Antibody Fv variants against cysteine-rich repeat secretory protein 38

The target is the Gnk2-homologous domain of Arabidopsis thaliana cysteine-rich repeat secretory protein 38.

Target sequence: FENRFYLYNVKNVSDPSTFNSQTKALLTELTKKATTRDNQKLFATGEKNIGKNKLYGLVQCTRDLKSITCKACLNGIIGELPNCCDGKEGGRVVGGSCNFRYEIYPF

Starting Fv, numbered sequentially along each chain: VH: EVQLVESGAEVKKPGSSVKVSCKASGYTFSESNVHWVRQAPGQGLEWMGGIDLDLDETHYAQKFQGRVTITADESTSTAYMELSSLRSEDTAVYYCARLNLNTPVTFDVWGQGTTVTVSS VL: QSALTQPASVSGSLGQSVTISCTGTSSNIGRYDSVSWYQQHPGKAPNLMIYETTRQSGVSNRFSGSKSGNTASLTISGLQAEDEADYYCSSDADRDSFVFGGGTKLTVL

Modelled complex:
């Protein structure tokens, strides 16, 4: 489904290229964590240091999804980072069956 | 171009095992899923199982649980399907296929098929 | 047993339209959204045609997919001789498994 909802923090980072790359890396790693055979919640959070900042991430699927469809849903919305959140200190994409969020503060 | 190339045809006796290979090229093998689908003569497609290389997880159809083993060798970009305790009804063409996990979840690339004949 | 039900065969004349149905059951498939369609000519591997309502690159706009409830449909308009083939639907199932329908042989008259 293409029912997506985008939110972003209006503040820009000083090094968008590095920040965007690290944000994608974190969310990709959380997607793996959320979709392993042992993760029955289809949910993961994590954090990553980026210079003097700390990046906090969350990925989540609705519980009616299978792990494989959850992985596909999250990969799809992570692909929206350039469109939603390029160089922004925080962002969130909410799809029909999955969502992610990142911020430079705990949430 | 993305390609899956399977090993050659096999003739096997009942009770033995067969191992079919599927060599991938044109994409990042270690972040992919390879699945196996067979087709008996004159019959439809039957999903057997698959491997997610990114998660190092395998999944099997209940019908084949205990007889099928799916593995991969990342250094050669090759997936394998081994079916044991062969019976005449296992005579079929065995396809490997890439499962696309971006959107949509589909079998978007197929091998050419490997004919396995089980007869005494 | 197949968890996806397709008619065994359908036929149509050149230039006409046909529809191939694919119905899941409430016990395994009826709740899953990811239905895809494959075309197979004799002696060849299956070829992905449509996911849900989206055609794959290079697939003629004569092919369209639709879904209502637990039934997906493949419609082929303007039938041509090369459309004569077997058609399979597929969907994900429980525990990250997949199922195929029994297949439909399309004959072009």
């Amino acid at each position: 489904f293409e029912n997506r909802f985008y939110l972003y923090n209006v503040k820009n980072v000083s090094d968008p290229s590095t920040f965007n790359s690290q944000t994608k890396a974190l969310l990709t790693e959380l997607t793996k964590k959320a979709t392993t055979r042992d993760n029955q919640k289809l949910f993961a959070t994590g954090e990553k240091n980026i210079g003097k900042n700390k990046l906090y991430g969350l990925v989540q699927c609705t519980r009616d999804l299978k792990s494989i469809t959850c992985k596909a849903c999250l990969n799809g919305i992570i692909g929206e980072l350039p469109n939603c959140c390029d160089g922004k200190e925080g962002g969130r994409v909410v799809g029909g069956s999955c969502n992610f969020r990142y911020e430079i503060y705990p949430f | 171009e993305v390609q899956l190339v399977e090993s050659g045809a096999e003739v096997k006796k009942p009770g033995s095992s067969v191992k079919v290979s599927c060599k991938a090229s044109g994409y990042t093998f270690s972040e992919s899923n390879v699945h196996w689908v067979r087709q008996a003569p004159g019959q439809g497609l039957e999903w057997m199982g698959g491997i997610d290389l990114d998660l190092d997880e395998t999944h099997y159809a209940q019908k084949f649980q205990g007889r099928v083993t799916i593995t991969a060798d990342e250094s050669t970009s090759t997936a394998y399907m081994e079916l044991s305790s062969l019976r005449s009804e296992d005579t079929a063409v065995y396809y490997c296929a890439r499962l696309n996990l971006n959107t949509p979840v589909t079998f978007d690339v197929w091998g050419q098929g490997t004919t396995v004949t089980v007869s005494s | 047993q197949s968890a996806l039900t397709q008619p065994a065969s359908v036929s149509g004349s050149l230039g006409q339209s046909v529809t191939i149905s694919c119905t899941g059951t409430s016990s395994n498939i009826g709740r899953y959204d990811s239905v895809s369609w494959y075309q197979q000519h004799p002696g060849k591997a299956p070829n992905l045609m449509i996911y849900e309502t989206t055609r794959q690159s290079g697939v003629s706009n004569r092919f369209s997919g639709s879904k209502s409830g637990n039934t997906a449909s493949l419609t082929i308009s303007g039938l041509q001789a090369e459309d004569e083939a077997d058609y399979y639907c597929s969907s994900d199932a429980d525990r990250d498994s997949f199922v195929f329908g029994g297949g439909t042989k399309l004959t072009v008259l």

Nothing here rests on measurement; every structure and every outcome is a prediction.

Round 1. Heavy Thr58→Pro + light Arg95→Gly. The Thr58 backbone hydrogen-bonds to target Arg37, while Arg95 has no consistent target contact. Our model estimates that the pair greatly diminishes binding. No reliable complex emerges. Proline may distort the bonding backbone, or glycine may loosen CDR-L3, but the two effects cannot be separated.

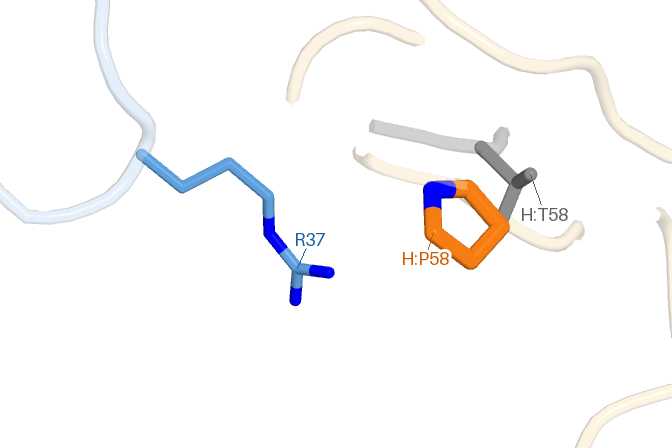
Heavy Thr58→Pro beside target Arg37, with the old side chain in gray, the new one in orange and the target in blue. Throughout, dashed lines are the polar contacts of just the one model drawn; some don't hold up in repeat predictions, and the text doesn't count them.

Round 2. Light Asp94→Ile. This CDR-L3 aspartate only grazes target Lys66. With the mutation, the binder likely ranks far below the parent. Its placement becomes uncertain. So faint a contact hardly explains the loss, though an acid near the lysine may supply attraction or support the loop's shape.

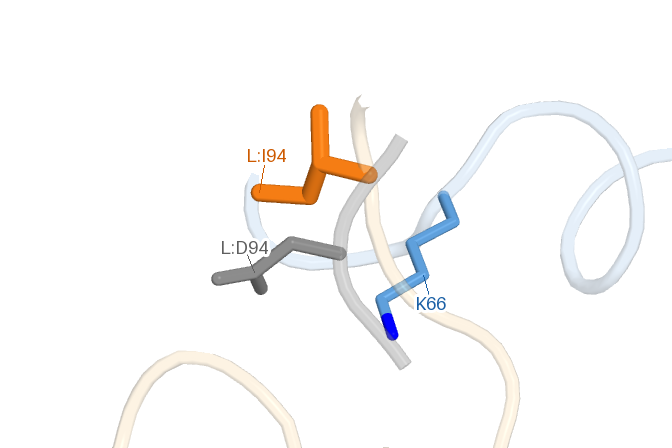
Light Asp94→Ile beside target Lys66.

Round 3. Heavy Glu57→Trp + light Asp94→Gln. Glu57, in CDR-H2, rests against target Thr36 and Arg37 and hydrogen-bonds to the latter's backbone; Asp94 skims target Lys66. The pair is expected to weaken the complex severely. No dependable binding mode remains. Tryptophan's bulk, the removal of two negative charges, or both could be responsible.

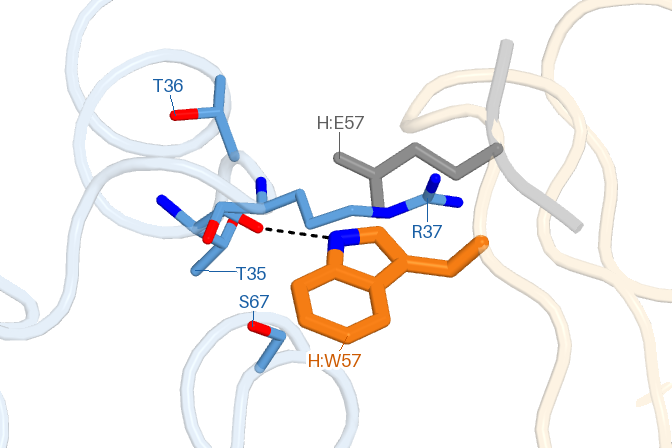
Heavy Glu57→Trp with target Thr35, Thr36, Arg37 and Ser67.

Round 4. Light Asp94→Glu + light Asp96→Asn. Asp94 lies at the edge of target Lys66, and Asp96 sits against target Ser67 and Ile68, hydrogen-bonding to their backbones. With both applied, predicted binding is enhanced, and this variant becomes the parent. Glu94 keeps the charge and the faint lysine contact, while Asn96 hydrogen-bonds to Ser67 and the Ile68 backbone. An amide, both donor and acceptor, may suit this stretch of helix, although neither mutation is tested alone.

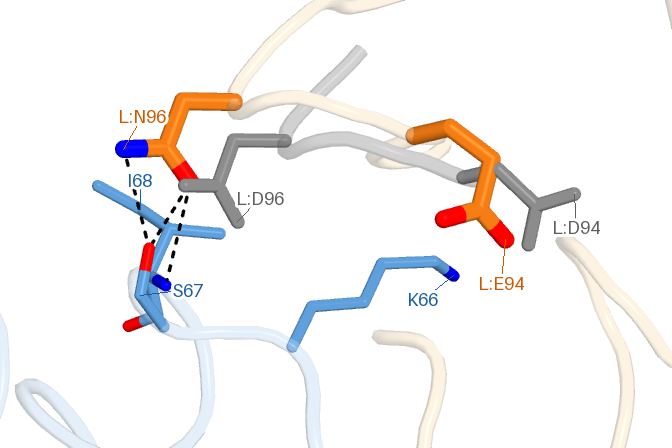
Light Asp94→Glu + light Asp96→Asn with target Lys66, Ser67 and Ile68.

Round 5. Light Glu94→Ile. The glutamate just reaches target Lys66. Should this mutation be adopted, the target is predicted to be held far more weakly. As in round 2, the complex cannot be placed reliably, suggesting that this position prefers an acid to a branched hydrocarbon.

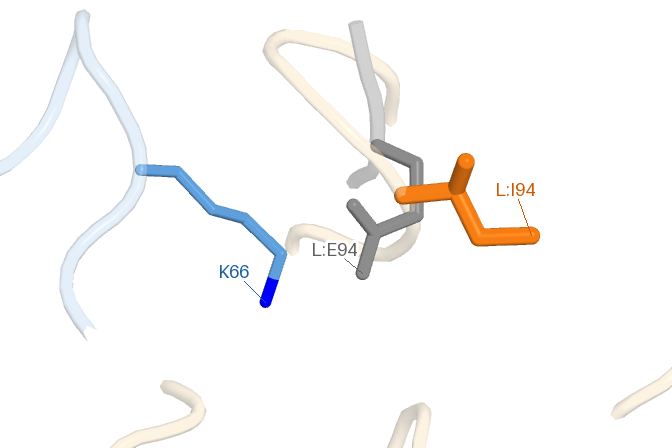
Light Glu94→Ile beside target Lys66.

Round 6. Light Asn28→Asp + light Ala93→Gly. Both residues, in CDR-L1 and CDR-L3 respectively, brush target Lys66. Note on this pair: computed binding goes down. Gly93 still brushes the lysine, but Asp28 has no stable contact. Light Asp92 gains a hydrogen bond to target Thr69, while light Asp33 loses its salt bridge to Lys66 and light Tyr32 leaves target Ser97. Those losses may outweigh the gain.

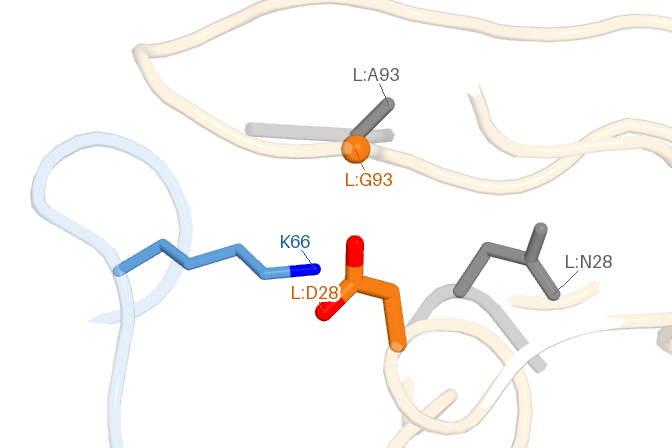
Light Asn28→Asp + light Ala93→Gly around target Lys66.

Round 7. Heavy Leu55→Phe. This CDR-H2 leucine leans on target Lys32. Our model estimates that the mutation sharply diminishes binding. There is no trustworthy complex to inspect, but a rigid aromatic ring may fit poorly against the helix and disturb the neighboring salt bridges.

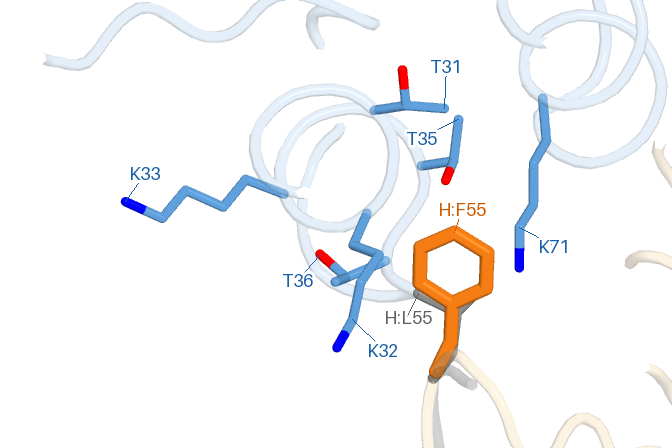
Heavy Leu55→Phe, overlaid on the parent's pose, with target residues including Lys32, Thr35, Thr36 and Lys71.

Round 8. Heavy Asp52→Glu + heavy Asp54→Gln. Both aspartates form salt bridges with target Lys71, and Asp54 also lies against and pairs with target Lys32. With these mutations, the binder likely ranks far below the parent. The docking becomes uncertain. Lengthening one acid and neutralizing the other plausibly disrupts a closely spaced charge network.

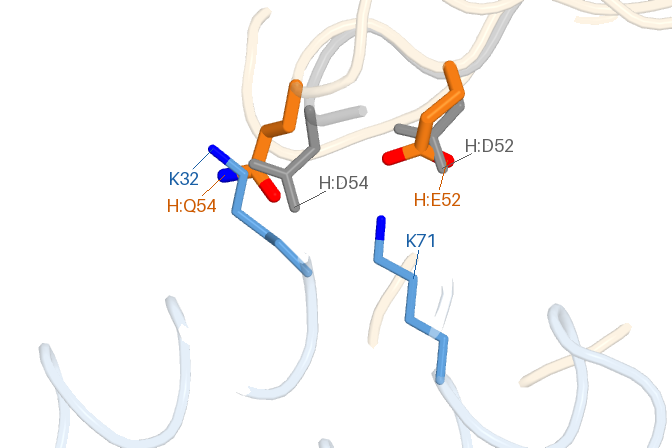
Heavy Asp52→Glu + heavy Asp54→Gln, overlaid on the parent's pose, with target Lys32 and Lys71.

Round 9. Heavy Leu101→Val. This CDR-H3 leucine nestles against target Ile68 and Lys71, and its backbone hydrogen-bonds to target Asn75. The mutation is expected to weaken the complex. Valine keeps the Ile68 and Asn75 contacts but misses Lys71. Light Tyr32 also loses contact with target Asp64 and Ser97, and light Asn96 its bond to target Ser67. The shorter side chain probably covers the helix less well.

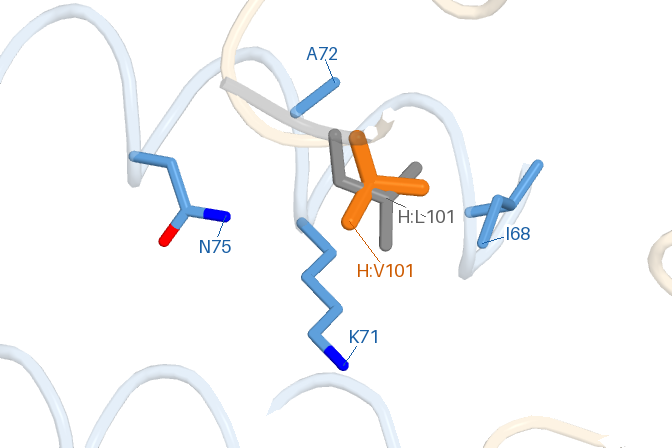
Heavy Leu101→Val with target Ile68, Lys71, Ala72 and Asn75.

Round 10. Light Asp33→Val. This CDR-L1 aspartate forms a salt bridge with target Lys66. With valine in place, modelled binding is greatly reduced. No convincing arrangement is found, perhaps because valine cannot offset the lysine's positive charge.

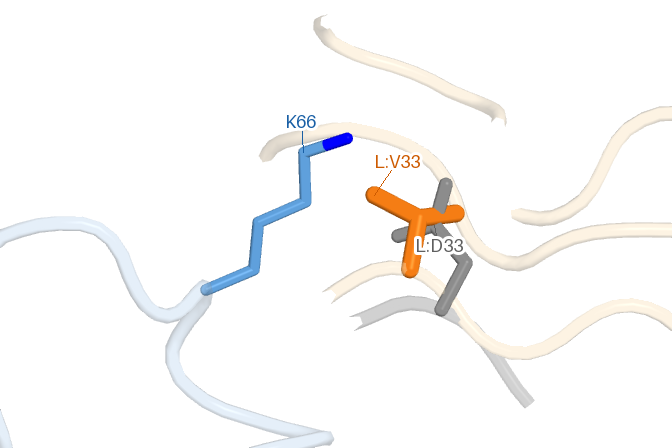
Light Asp33→Val beside target Lys66.

Round 11. Heavy Asp54→Asn + heavy Leu101→Asp. Asp54 pairs with target Lys32 and Lys71; Leu101 contacts target Ile68, Lys71 and, through its backbone, Asn75. Should both be adopted, the target is expected to be held much more weakly. The new contacts cannot be read with confidence. One mutation removes a charge partner and the other puts charge against a hydrophobic surface, so either could account for the loss.

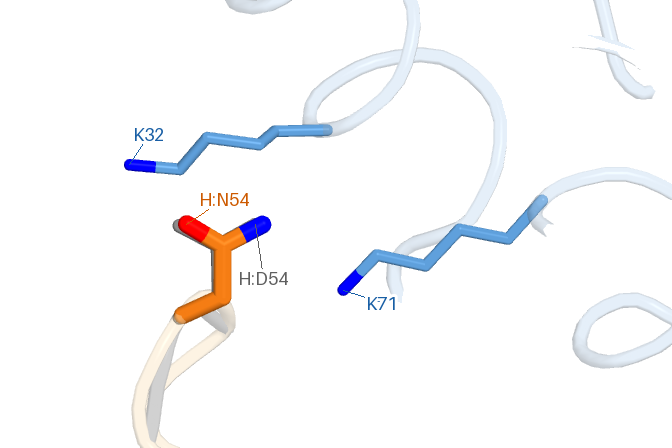
Heavy Asp54→Asn, overlaid on the parent's pose, with target Lys32 and Lys71.

Round 12. Light Tyr32→Arg + light Asn96→Leu. Tyr32 lies across target Asp64, Leu65 and Ser97, and Asn96 hydrogen-bonds to target Ser67 and the Ile68 backbone. Note on this pair: predicted binding drops steeply. The complex is poorly defined. Leucine's side chain cannot make those hydrogen bonds, but this round alone cannot assign the blame.

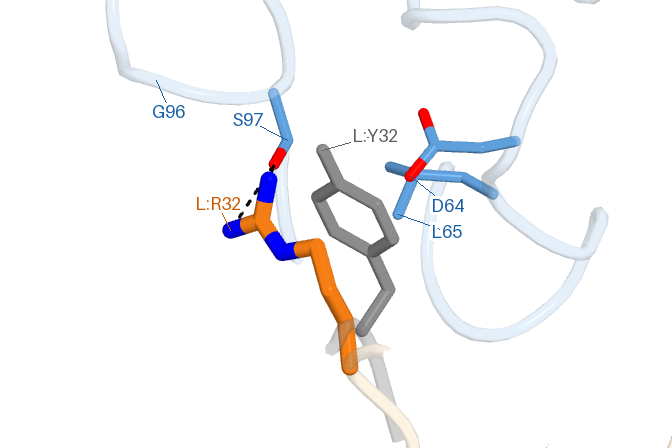
Light Tyr32→Arg with target Asp64, Leu65, Gly96 and Ser97.

Round 13. Heavy Pro104→Arg. This CDR-H3 proline has no lasting target contact. Our model estimates that the mutation boosts binding, and it is carried forward. Arginine merely grazes target Ala72, but its neighbors engage: heavy Leu101 trades target Lys71 for Ala72, heavy Thr103 forms a backbone-to-backbone hydrogen bond with Ala72, and heavy Val105 meets target Thr69. Light Ser27 loses a backbone bond to target Lys66, and light Tyr32 leaves target Asp64. Removing proline's constraint may let the loop settle along the helix.

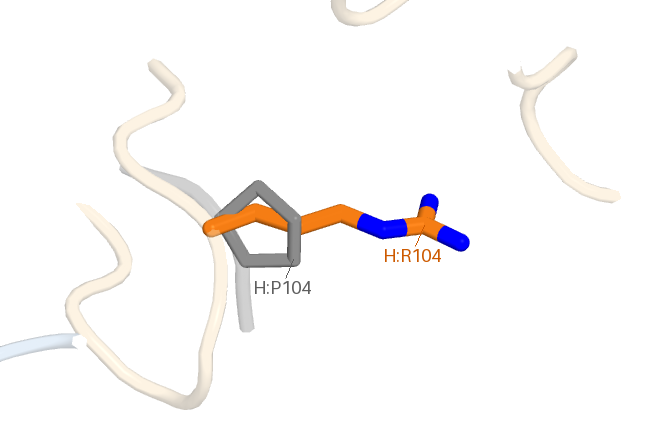
Heavy Pro104→Arg, with no target residue near enough to draw.

Round 14. Heavy Thr103→Gly + heavy Arg104→Met. Thr103 has the backbone bond to target Ala72, which Arg104 only skims. With this pair, the binder likely ranks above the parent, and so replaces it. Both contacts persist, and light Tyr32 regains target Asp64. The contacts explain little; glycine's flexibility or the removal of a positive charge might help.

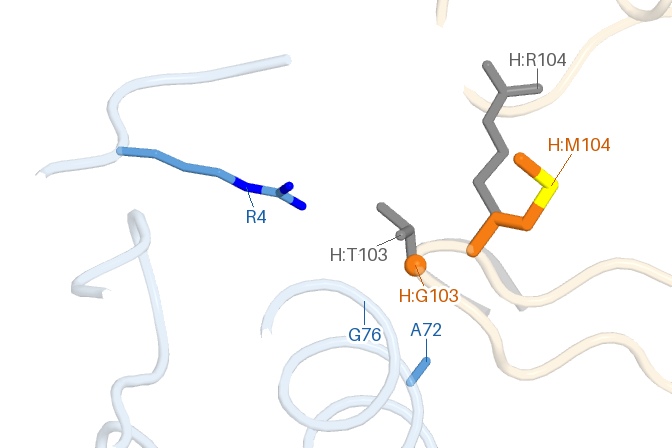
Heavy Thr103→Gly + heavy Arg104→Met with target Arg4, Ala72 and Gly76.

Round 15. Heavy Leu101→Ser. The leucine now covers target Ile68 and Ala72 and retains its backbone bond to target Asn75. The mutation is expected to weaken the complex greatly. Serine keeps only that bond. Heavy Asp54 gains packing against target Lys71, and light Asn96 a bond to the Ile68 backbone, but these apparently cannot replace the hydrophobic contact, in line with round 9.

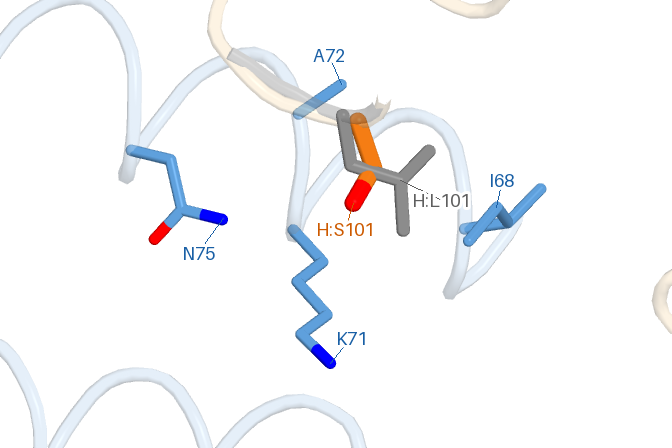
Heavy Leu101→Ser with target Ile68, Lys71, Ala72 and Asn75.

Round 16. Light Tyr32→Arg. The tyrosine rests on target Asp64 and Leu65. With arginine in place, predicted binding is roughly maintained, and the parent is kept. Arginine gives up Leu65 but stays against Asp64, adding a salt bridge to it and a hydrogen bond to target Ser97, seemingly an even trade. This points to light Asn96→Leu as the likelier problem in round 12, although the parent differed there.

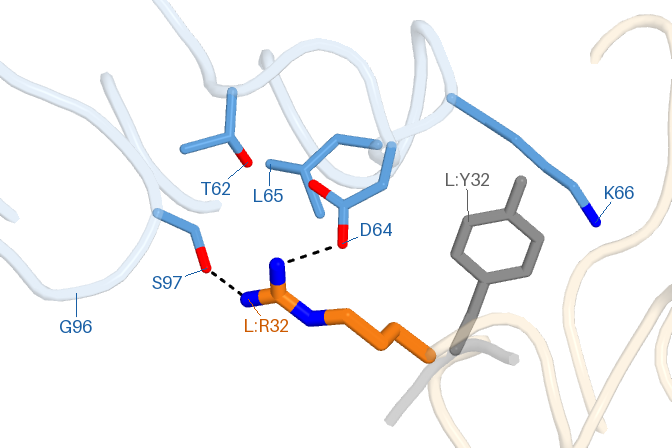
Light Tyr32→Arg with target residues including Asp64, Leu65, Lys66 and Ser97.

Round 17. Heavy Met104→Gln. Methionine makes marginal contact with target Ala72. Note on this mutation: computed binding stays about level, and methionine is retained. Glutamine's contact is just as slight, supporting the idea that losing proline matters more here than the particular replacement.

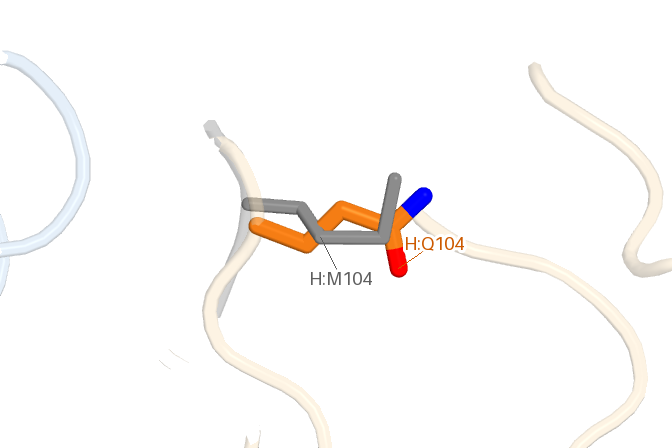
Heavy Met104→Gln, with no target residue near enough to draw.

The best design overall comes from round 14 and carries heavy Thr103→Gly + heavy Pro104→Met + light Asp94→Glu + light Asp96→Asn. It is predicted to bind far better than the start, with a confidently modelled interface.

Final Fv: VH: EVQLVESGAEVKKPGSSVKVSCKASGYTFSESNVHWVRQAPGQGLEWMGGIDLDLDETHYAQKFQGRVTITADESTSTAYMELSSLRSEDTAVYYCARLNLNGMVTFDVWGQGTTVTVSS VL: QSALTQPASVSGSLGQSVTISCTGTSSNIGRYDSVSWYQQHPGKAPNLMIYETTRQSGVSNRFSGSKSGNTASLTISGLQAEDEADYYCSSDAERNSFVFGGGTKLTVL

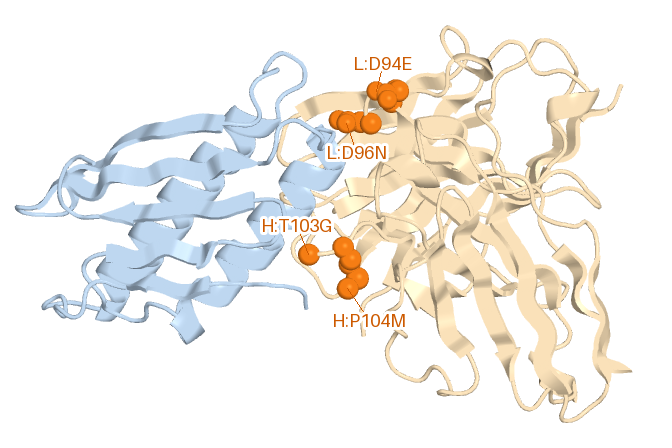
The final complex, with the target in pale blue, the binder in pale orange and the side chains that differ from the start as orange spheres.

The predictions favor a hydrophobic center flanked by acids. Heavy Leu99, heavy Leu101 and light Phe98 gather around target Ile68, and heavy Val105 meets target Thr69. At heavy 101, leucine is preferred to smaller or polar residues. Heavy Asp52 and Asp54 pair with target Lys71, the latter also with target Lys32, and heavy Leu55 lies against both lysines. Heavy Glu57 and the heavy Thr58 backbone hold the target loop at Arg37.

Near target Lys66, the predictions favor acids at light 33 and 94, although light Asp92 supplies the final salt bridge. Light 96 appears to suit a small polar residue, and light 32 accepts tyrosine or arginine. CDR-H3 fares best with its backbone bonded to target Ala72 and Asn75, here with glycine at heavy 103 and methionine or glutamine at heavy 104.

The predictions argue against proline at heavy 104, phenylalanine at heavy 55 and branched hydrophobic residues at light 33 or 94. Altering the CDR-H2 acids, or placing proline at heavy 58 or leucine at light 96, also looks risky, though that evidence comes only from paired mutations.